A glutamate on one helix of Cmr5, a CRISPR type III-B/RAMP module-associated protein from Pseudomonadota, lies within reach of both CDR1 and CDR3 of the starting nanobody. Around it, the target offers charged and hydrophobic helical residues and a short charged loop. All structures and binding outcomes here are computational predictions, and none comes from an assay.

Target: MQTLQQLRAKHALQKVQELVPLREGDKHKARASELPFMIHANGLGQAAAFFRSKDKDGYPEVYAVLDSWLRSEGRPFSGKPDLLTAITTCDMHTYRLAQAEAMHYMDWVKKFAKAYL

Starting nanobody: QVQLVESGGGLVQAGGSLRLSCAASGRTDDIDTMAWFRQAPGKEREFVAAVGRGGNTNYADSVKGRFTISRDNAKNTVFLQMNSLKPEDTAVYYCAARNFISRRLSEDYFQYWGQGTQVTVSS

Folding the sequences together gives this model.
């Protein structure tokens, strides 16, 4: 049995390593730092929508990293078809849990992006 | 980790048909888009067809109407039905996949690649 911090780290490490073949490390590092900042400043919904609106420069890949965590088993959006649908249809309690979880998870993603990309 | 294994390649006469398969294994829950690319001798690898998790498809102009891509999400397998084959379809065909949504279909936007299967169309 592992702690939640260990599960976050394990998932984040795998997802960051899956970005290596794309050879866009500088852009992925920049987006991995930008996303948690935007979540803190503007909230999960606006940050996710902004990332989803972009079609290059690492935005789609880093959006997918967060999406994959929040929709995984045991996470706030487990079983939802995609991140933006989950965000726009959930209640306030679930939204707040997802936003807090996103911040905890993205801290690992940012650190691993700096270390491995 | 996602591993892709192609099969179904071979030699076929012009006008004939082949069906390629690509099986994905490993962490397949995250796969959004599966695609086929091909590389003829002395040429750059080019896009052939793609299918998303929701079933939306895209085709290169050179294969529209002749090739059909399909996907079995339960088996994490993508297929390419190639009909009315021409000698210019001769190439190594590569299966590719990615775990993010994008409208871009160039090879730079795919994370995982198979080793390829040879398709040869004789005159």
């Amino acid at each position: 049995m592992q702690t939640l911090q260990q599960l976050r780290a394990k998932h984040a490490l795998q997802k960051v390593q899956e970005l290596v073949p794309l050879r866009e490390g500088d852009k992925h590092k920049a987006r991995a730092s930008e996303l948690p900042f935007m979540i803190h400043a503007n909230g999960l919904g606006q940050a996710a929508a902004f990332f989803r609106s972009k079609d290059k420069d690492g935005y789609p890949e880093v959006y997918a990293v967060l999406d994959s965590w929040l929709r995984s088993e045991g996470r706030p959006f487990s079983g939802k078809p995609d991140l933006l649908t989950a965000i726009t249809t959930c209640d306030m309690h679930t939204y707040r849990l997802a936003q807090a979880e996103a911040m905890h998870y993205m801290d690992w993603v940012k650190k691993f992006a700096k270390a491995y990309l | 980790q996602v591993q892709l294994v192609e099969s179904g390649g071979g030699l076929v006469q012009a006008g004939g048909s082949l069906r390629l398969s690509c099986a994905a294994s490993g962490r397949t829950d995250d796969i959004d888009t599966m695609a086929w690319f091909r590389q003829a001798p002395g040429k750059e690898r080019e896009f052939v067809a793609a299918v998303g998790r929701g079933g939306n498809t895209n085709y290169a102009d050179s294969v529209k109407g002749r090739f059909t891509i399909s996907r079995d999400n339960a088996k994490n397998t993508v297929f390419l039905q190639m009909n009315s084959l021409k000698p210019e379809d001769t190439a190594v065909y590569y299966c590719a996949a990615r775990n993010f949504i994008s409208r871009r279909l160039s090879e730079d936007y795919f994370q995982y690649w198979g080793q390829g299967t040879q398709v040869t169309v004789s005159s």

Numbering is sequential along each chain, rather than by an antibody scheme. Each mutant is made from the running best and compared with it, and its replacements are kept only if it becomes the new running best.

## Mutant 1: I101D and D108N

In CDR3, I101 rests against target R52 and D108 grazes target L22. Replacing both is predicted to improve binding, and the mutant becomes the running best. D101 forms a salt bridge with R52, while N108 remains peripheral. The charge pair is the likely benefit, although neither replacement is tested alone.

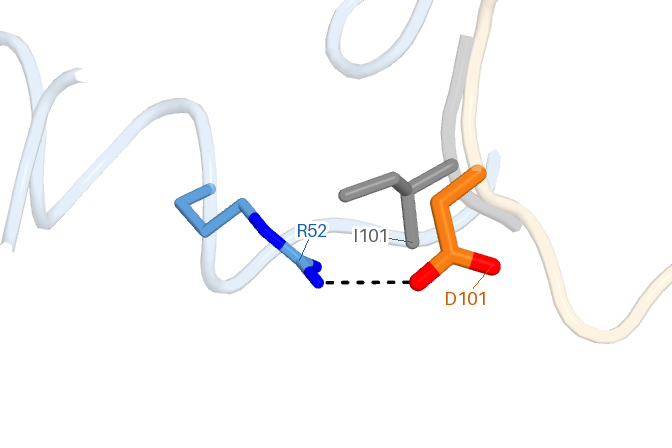
I101D beside target R52, with the old side chain gray, the new one orange and target residues blue. Only one of the repeated predictions is pictured each time, with dashes for its possible hydrogen bonds; the description keeps to bonds found in a majority of the models.

## Mutant 2: R103F

R103 in CDR3 lies against target D55, forming a salt bridge and a hydrogen bond from its own backbone. The mutant is predicted to bind far more weakly. F103 keeps the packing and backbone bond, so losing the positive charge beside D55 is the probable cause.

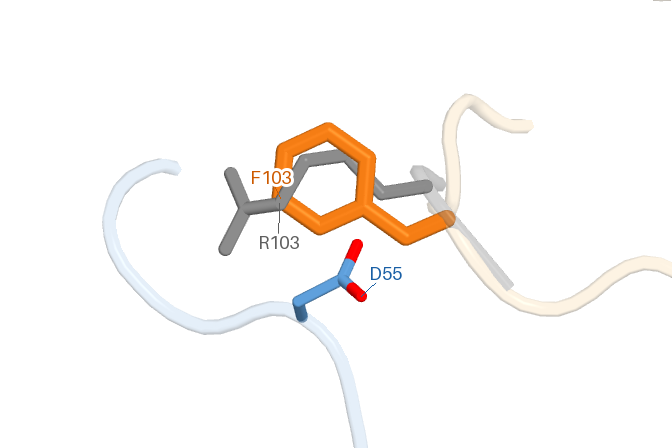
R103F beside target D55.

## Mutant 3: Y109G

Y109 in CDR3 only brushes target L22. Predicted affinity is much lower with glycine, and no reliable binding pose emerges. So slight a contact does not explain this; the ring may help support the loop.

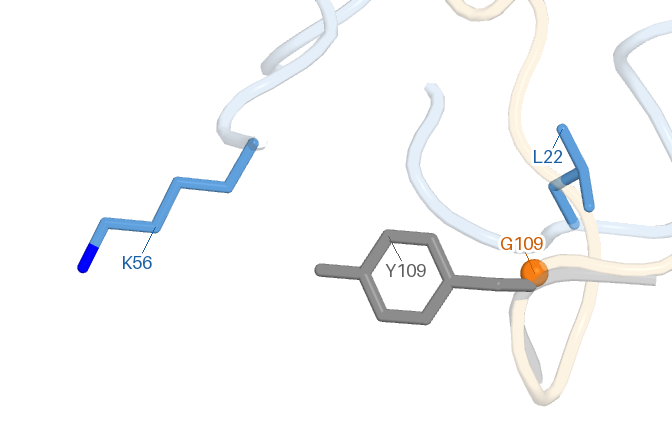
Y109G laid onto the earlier design's pose, with target L22 and K56.

## Mutant 4: R27Q and Q111W

R27 in CDR1 touches target Q14 and pairs with E18, but sits near the like-charged K15. Q111 in CDR3 hydrogen-bonds to the target's E18 backbone and lies against L22. Together, the replacements are predicted to be very harmful. The complex cannot be modelled with confidence, and this mutant alone cannot show which is responsible.

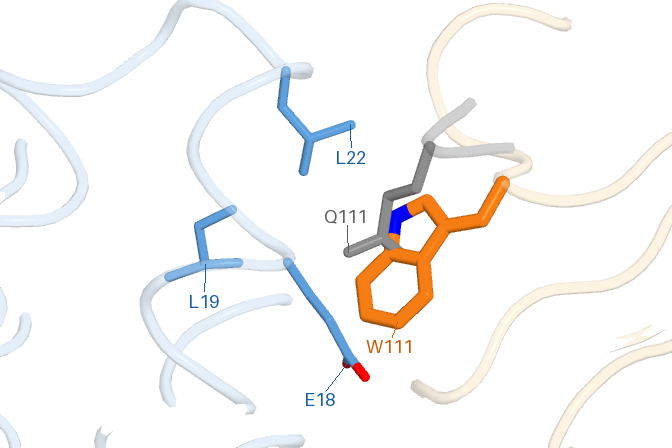
Q111W with target E18, L19 and L22.

## Mutant 5: R27Q

R27, which contacts target Q14 and E18 near K15, is now replaced alone. This mutant is superior by the score and becomes the running best. Q27 just grazes Q14, while binder Q1 and Y112 gain contacts with E18. Relief of repulsion from K15 and the new contacts plausibly outweigh the lost salt bridge. The result also implicates Q111W in mutant 4.

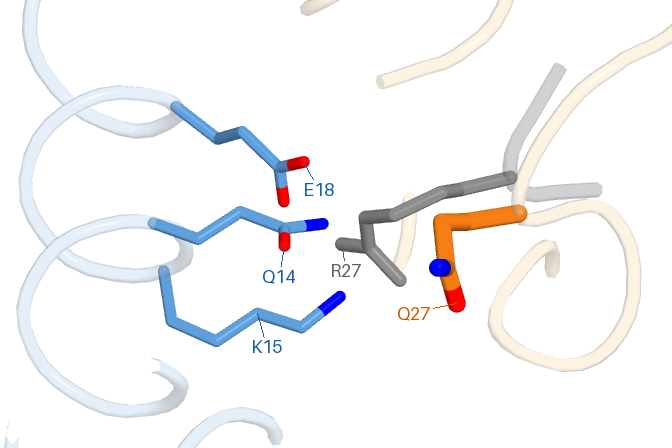
R27Q with target Q14, K15 and E18.

## Mutant 6: R104P

In the running best, R104 of CDR3 makes only faint contact with target D55 and K56. Proline is predicted to impair binding severely, leaving no dependable pose. It restricts the backbone and lacks an amide hydrogen, so it may distort the segment facing D55.

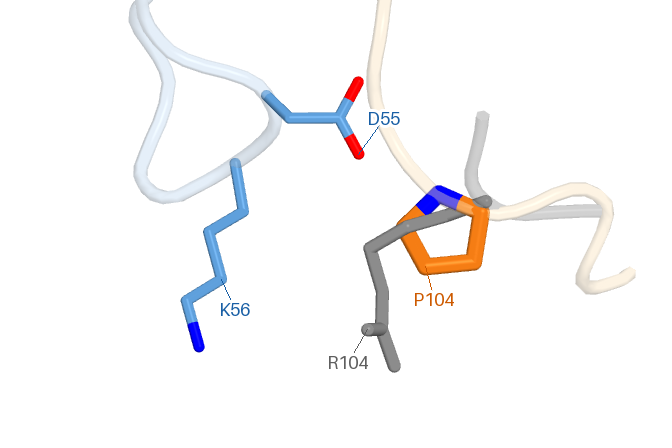
R104P laid onto the earlier design's pose, with target D55 and K56.

## Mutant 7: Q111L

Q111 bonds to the backbone of target E18 and touches L22. With leucine, predicted affinity is far lower. L111 still meets L22 but cannot make the hydrogen bond. Binder Y109 gains a bond to target E24, while Q1 loses its bond to E18, and S102 and R103 lose theirs to D55. The glutamine amide may therefore help position the whole loop.

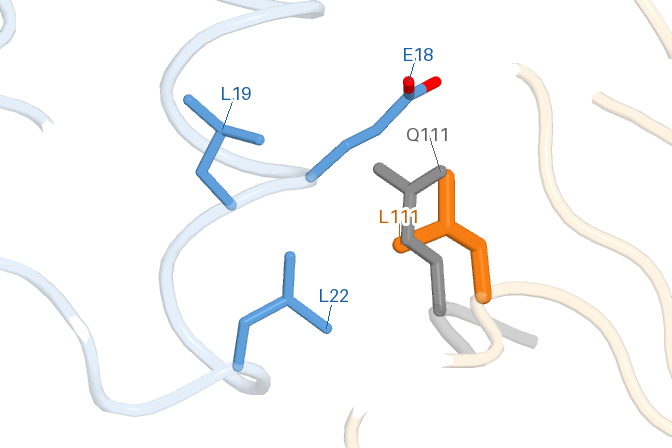
Q111L with target E18, L19 and L22.

## Mutant 8: N99Y

N99 in CDR3 hydrogen-bonds to target E18. The tyrosine mutant is predicted to bind more tightly and becomes the running best. Y99 nestles against target K15, E18, L19, A64 and V65 and bonds to the K15 backbone. Filling this partly hydrophobic recess apparently outweighs the loss of binder R103's salt bridge and some packing by D101.

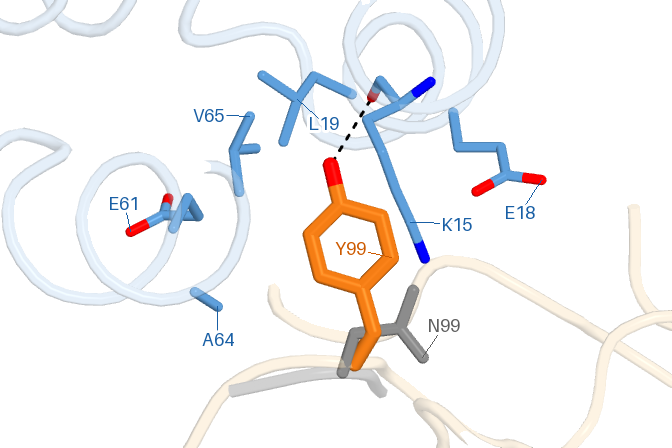
N99Y with target K15, E18, L19, E61, A64 and V65.

## Mutant 9: Y112I

Y112 in CDR3 lies against target E18 and hydrogen-bonds to it. The mutant is far inferior by the score. I112 makes no lasting target contact, binder Q1 loses its bond to E18, and Y99 loses its hold on target K15. Tyrosine's reach and hydroxyl probably steady this part of the interface.

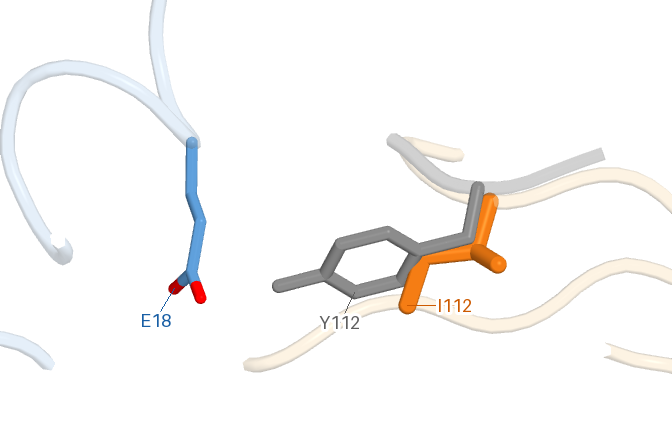
Y112I beside target E18.

## Mutant 10: F100L

F100 in CDR3 sits against target L22, P60 and E61. Leucine is predicted to be very harmful, and the nanobody's placement becomes uncertain. A smaller, branched side chain may cover this surface less well than a flat ring.

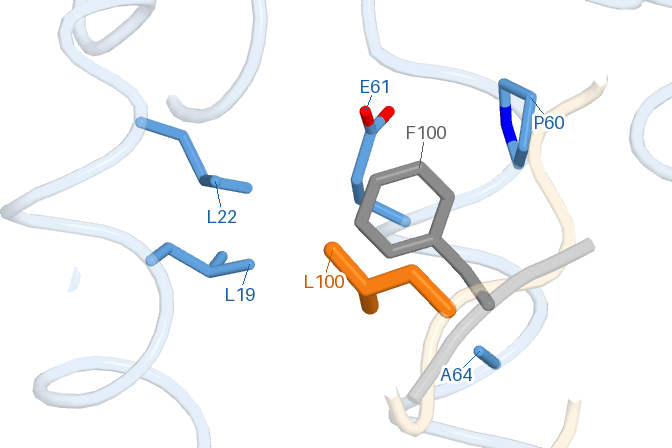
F100L with target L19, L22, P60, E61 and A64.

## Mutant 11: D101Y and R104N

D101 pairs with target R52, while R104 now bonds to the target's D55 backbone and touches K56. The mutant is predicted to bind much more weakly. Y101 rests on D55 instead of pairing with R52, and N104 has no stable contact. Binder S102 and R103 lose hydrogen bonds to D55, although R103 regains its salt bridge and Y109 bonds to target E24. Either replacement could be responsible.

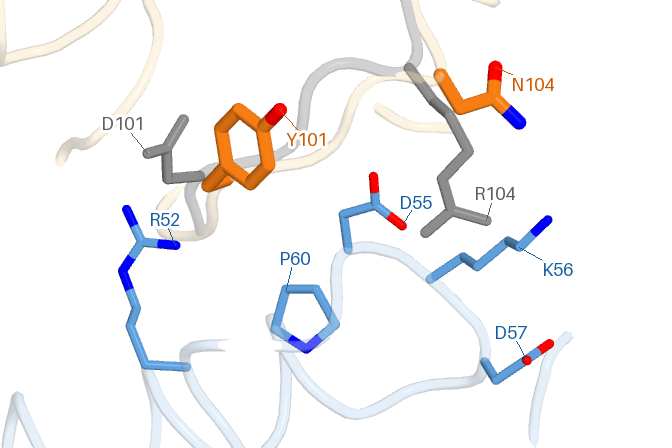
D101Y and R104N with target R52, D55, K56, D57 and P60.

## Mutant 12: D30E

D30 in CDR1 forms a salt bridge with target K15. Predicted affinity is lower with glutamate. E30 keeps the bridge and adds packing with target K15 and S68, and binder R103 regains its bridge to D55. However, the longer side chain brings its charge close to target E18, and that repulsion may cancel the gains.

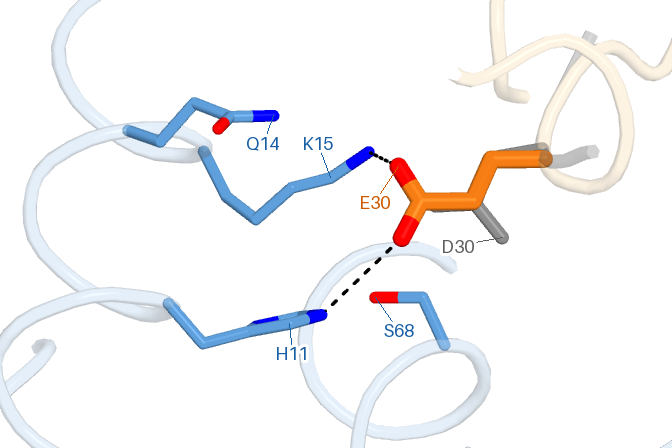
D30E with target H11, Q14, K15 and S68.

## Mutant 13: N56S and Y99H

Binder N56 in CDR2 has no persistent target contact, whereas Y99 fills the recess between target K15 and V65. The pair of replacements is predicted to impair binding greatly. S56 also stays clear of the target, and H99 makes only a hydrogen bond to E18. Lost packing at position 99 is the likelier cause, though it is not isolated.

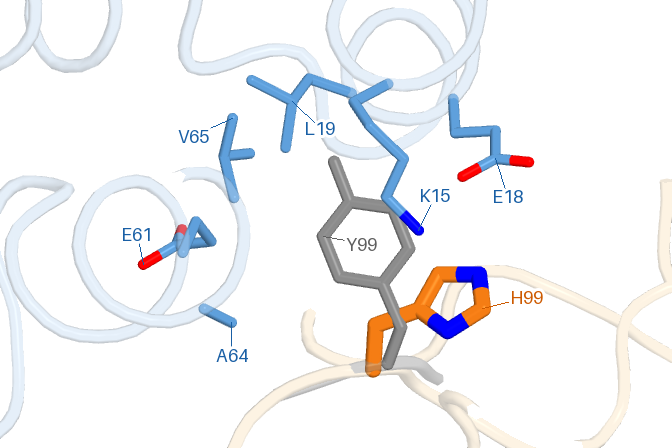
Y99H with target K15, E18, L19, E61, A64 and V65.

## Mutant 14: Q111I

Q111 contacts the target's E18 backbone and L22. The isoleucine mutant is inferior by the score. I111 touches E18 without bonding to it, and binder Q1, S102 and R103 lose the same bonds as with leucine. Y109 gains contacts with target L22 and E24, while R103 nears the like-charged K56. This again suggests a need for glutamine's amide.

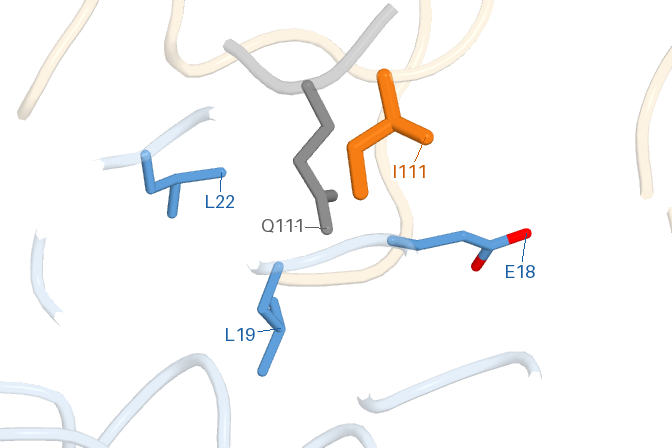
Q111I with target E18, L19 and L22.

## Mutant 15: F100Y

F100 covers target L22, P60 and E61. Adding a hydroxyl is predicted to be very harmful, and no trustworthy pose is found. Taken with the leucine result, this suggests a close fit to phenylalanine, with little tolerance for a different shape or a polar tip.

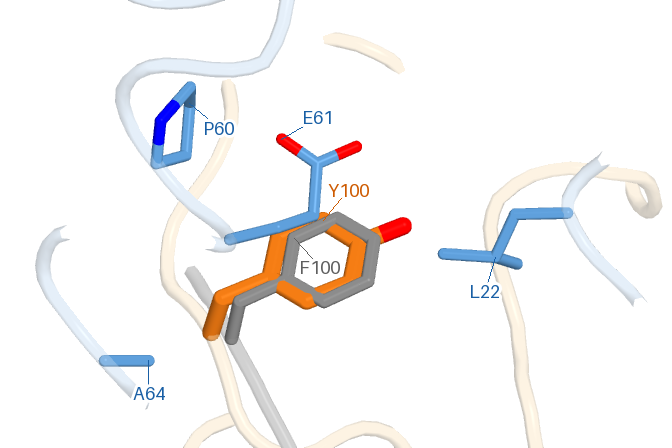
F100Y with target L22, P60, E61 and A64.

## Mutant 16: F110W

F110 in CDR3 only skims target L22. With tryptophan, predicted affinity is much lower. W110 remains marginal, but binder Q1, S102 and R103 lose hydrogen bonds to target E18 and D55. New links from R103 to D55, and from R104 and Y109 to target E24, do not compensate. The larger ring may shift the loop.

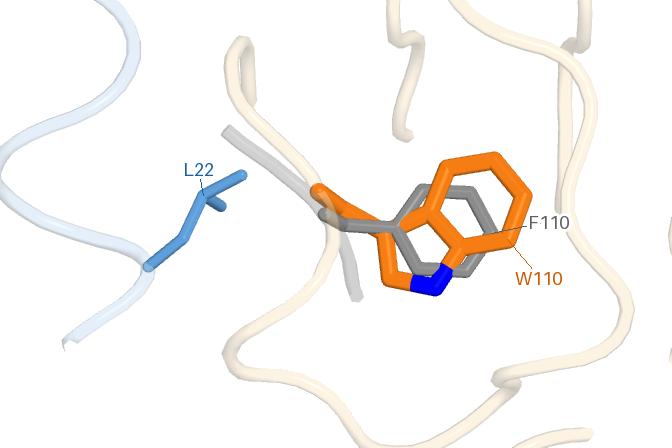
F110W beside target L22.

## Mutant 17: Y99R

Y99 bonds to the target's K15 backbone and contacts K15, E18, L19, A64 and V65. The mutant is predicted to bind far more weakly. R99 forms a salt bridge with E18 but gives up the hydrophobic contacts and approaches the positive K15. Binder Q1 also loses its bond, and R104 nears the like-charged target K56. Filling the recess seems to matter more than pairing with E18.

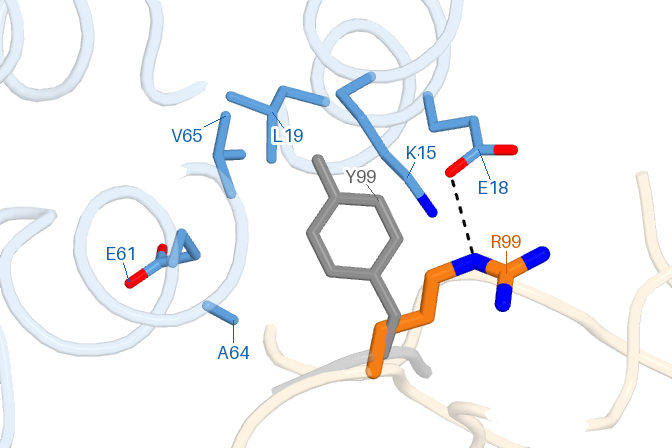
Y99R with target K15, E18, L19, E61, A64 and V65.

## The resulting design

The overall best is mutant 8, which carries R27Q, N99Y, I101D and D108N. It is far superior to the starting nanobody by the score, and its interface is modelled with confidence.

Final nanobody: QVQLVESGGGLVQAGGSLRLSCAASGQTDDIDTMAWFRQAPGKEREFVAAVGRGGNTNYADSVKGRFTISRDNAKNTVFLQMNSLKPEDTAVYYCAARYFDSRRLSENYFQYWGQGTQVTVSS

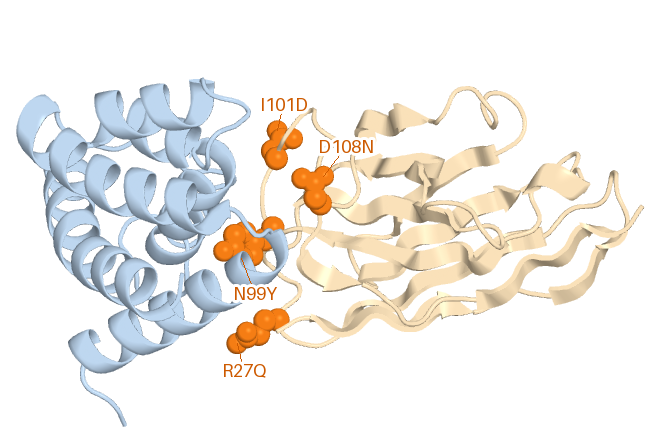
The whole final complex, with the target pale blue, the binder pale orange and side chains that differ from the start as orange spheres.

## What the target favors

The predictions favor an interface carried mainly by CDR3, with tyrosine at 99 filling the recess by target L19, A64 and V65, and phenylalanine at 100 covering L22, P60 and E61. Target E18 is best met by neutral hydrogen-bonding groups from binder Q1, Q111 and Y112. An aspartate at 101 complements target R52, and S102, R103 and R104 hold the D55 loop. Near target K15, the predictions favor a short acid at 30 and a neutral glutamine at 27.

They disfavor positive charge near K15, a longer acid near E18, nonpolar side chains at 111 or 112, and phenylalanine in place of R103. They also argue against proline at 104, glycine at 109 and tryptophan at 110, where residues with modest target contact may keep the loop in shape.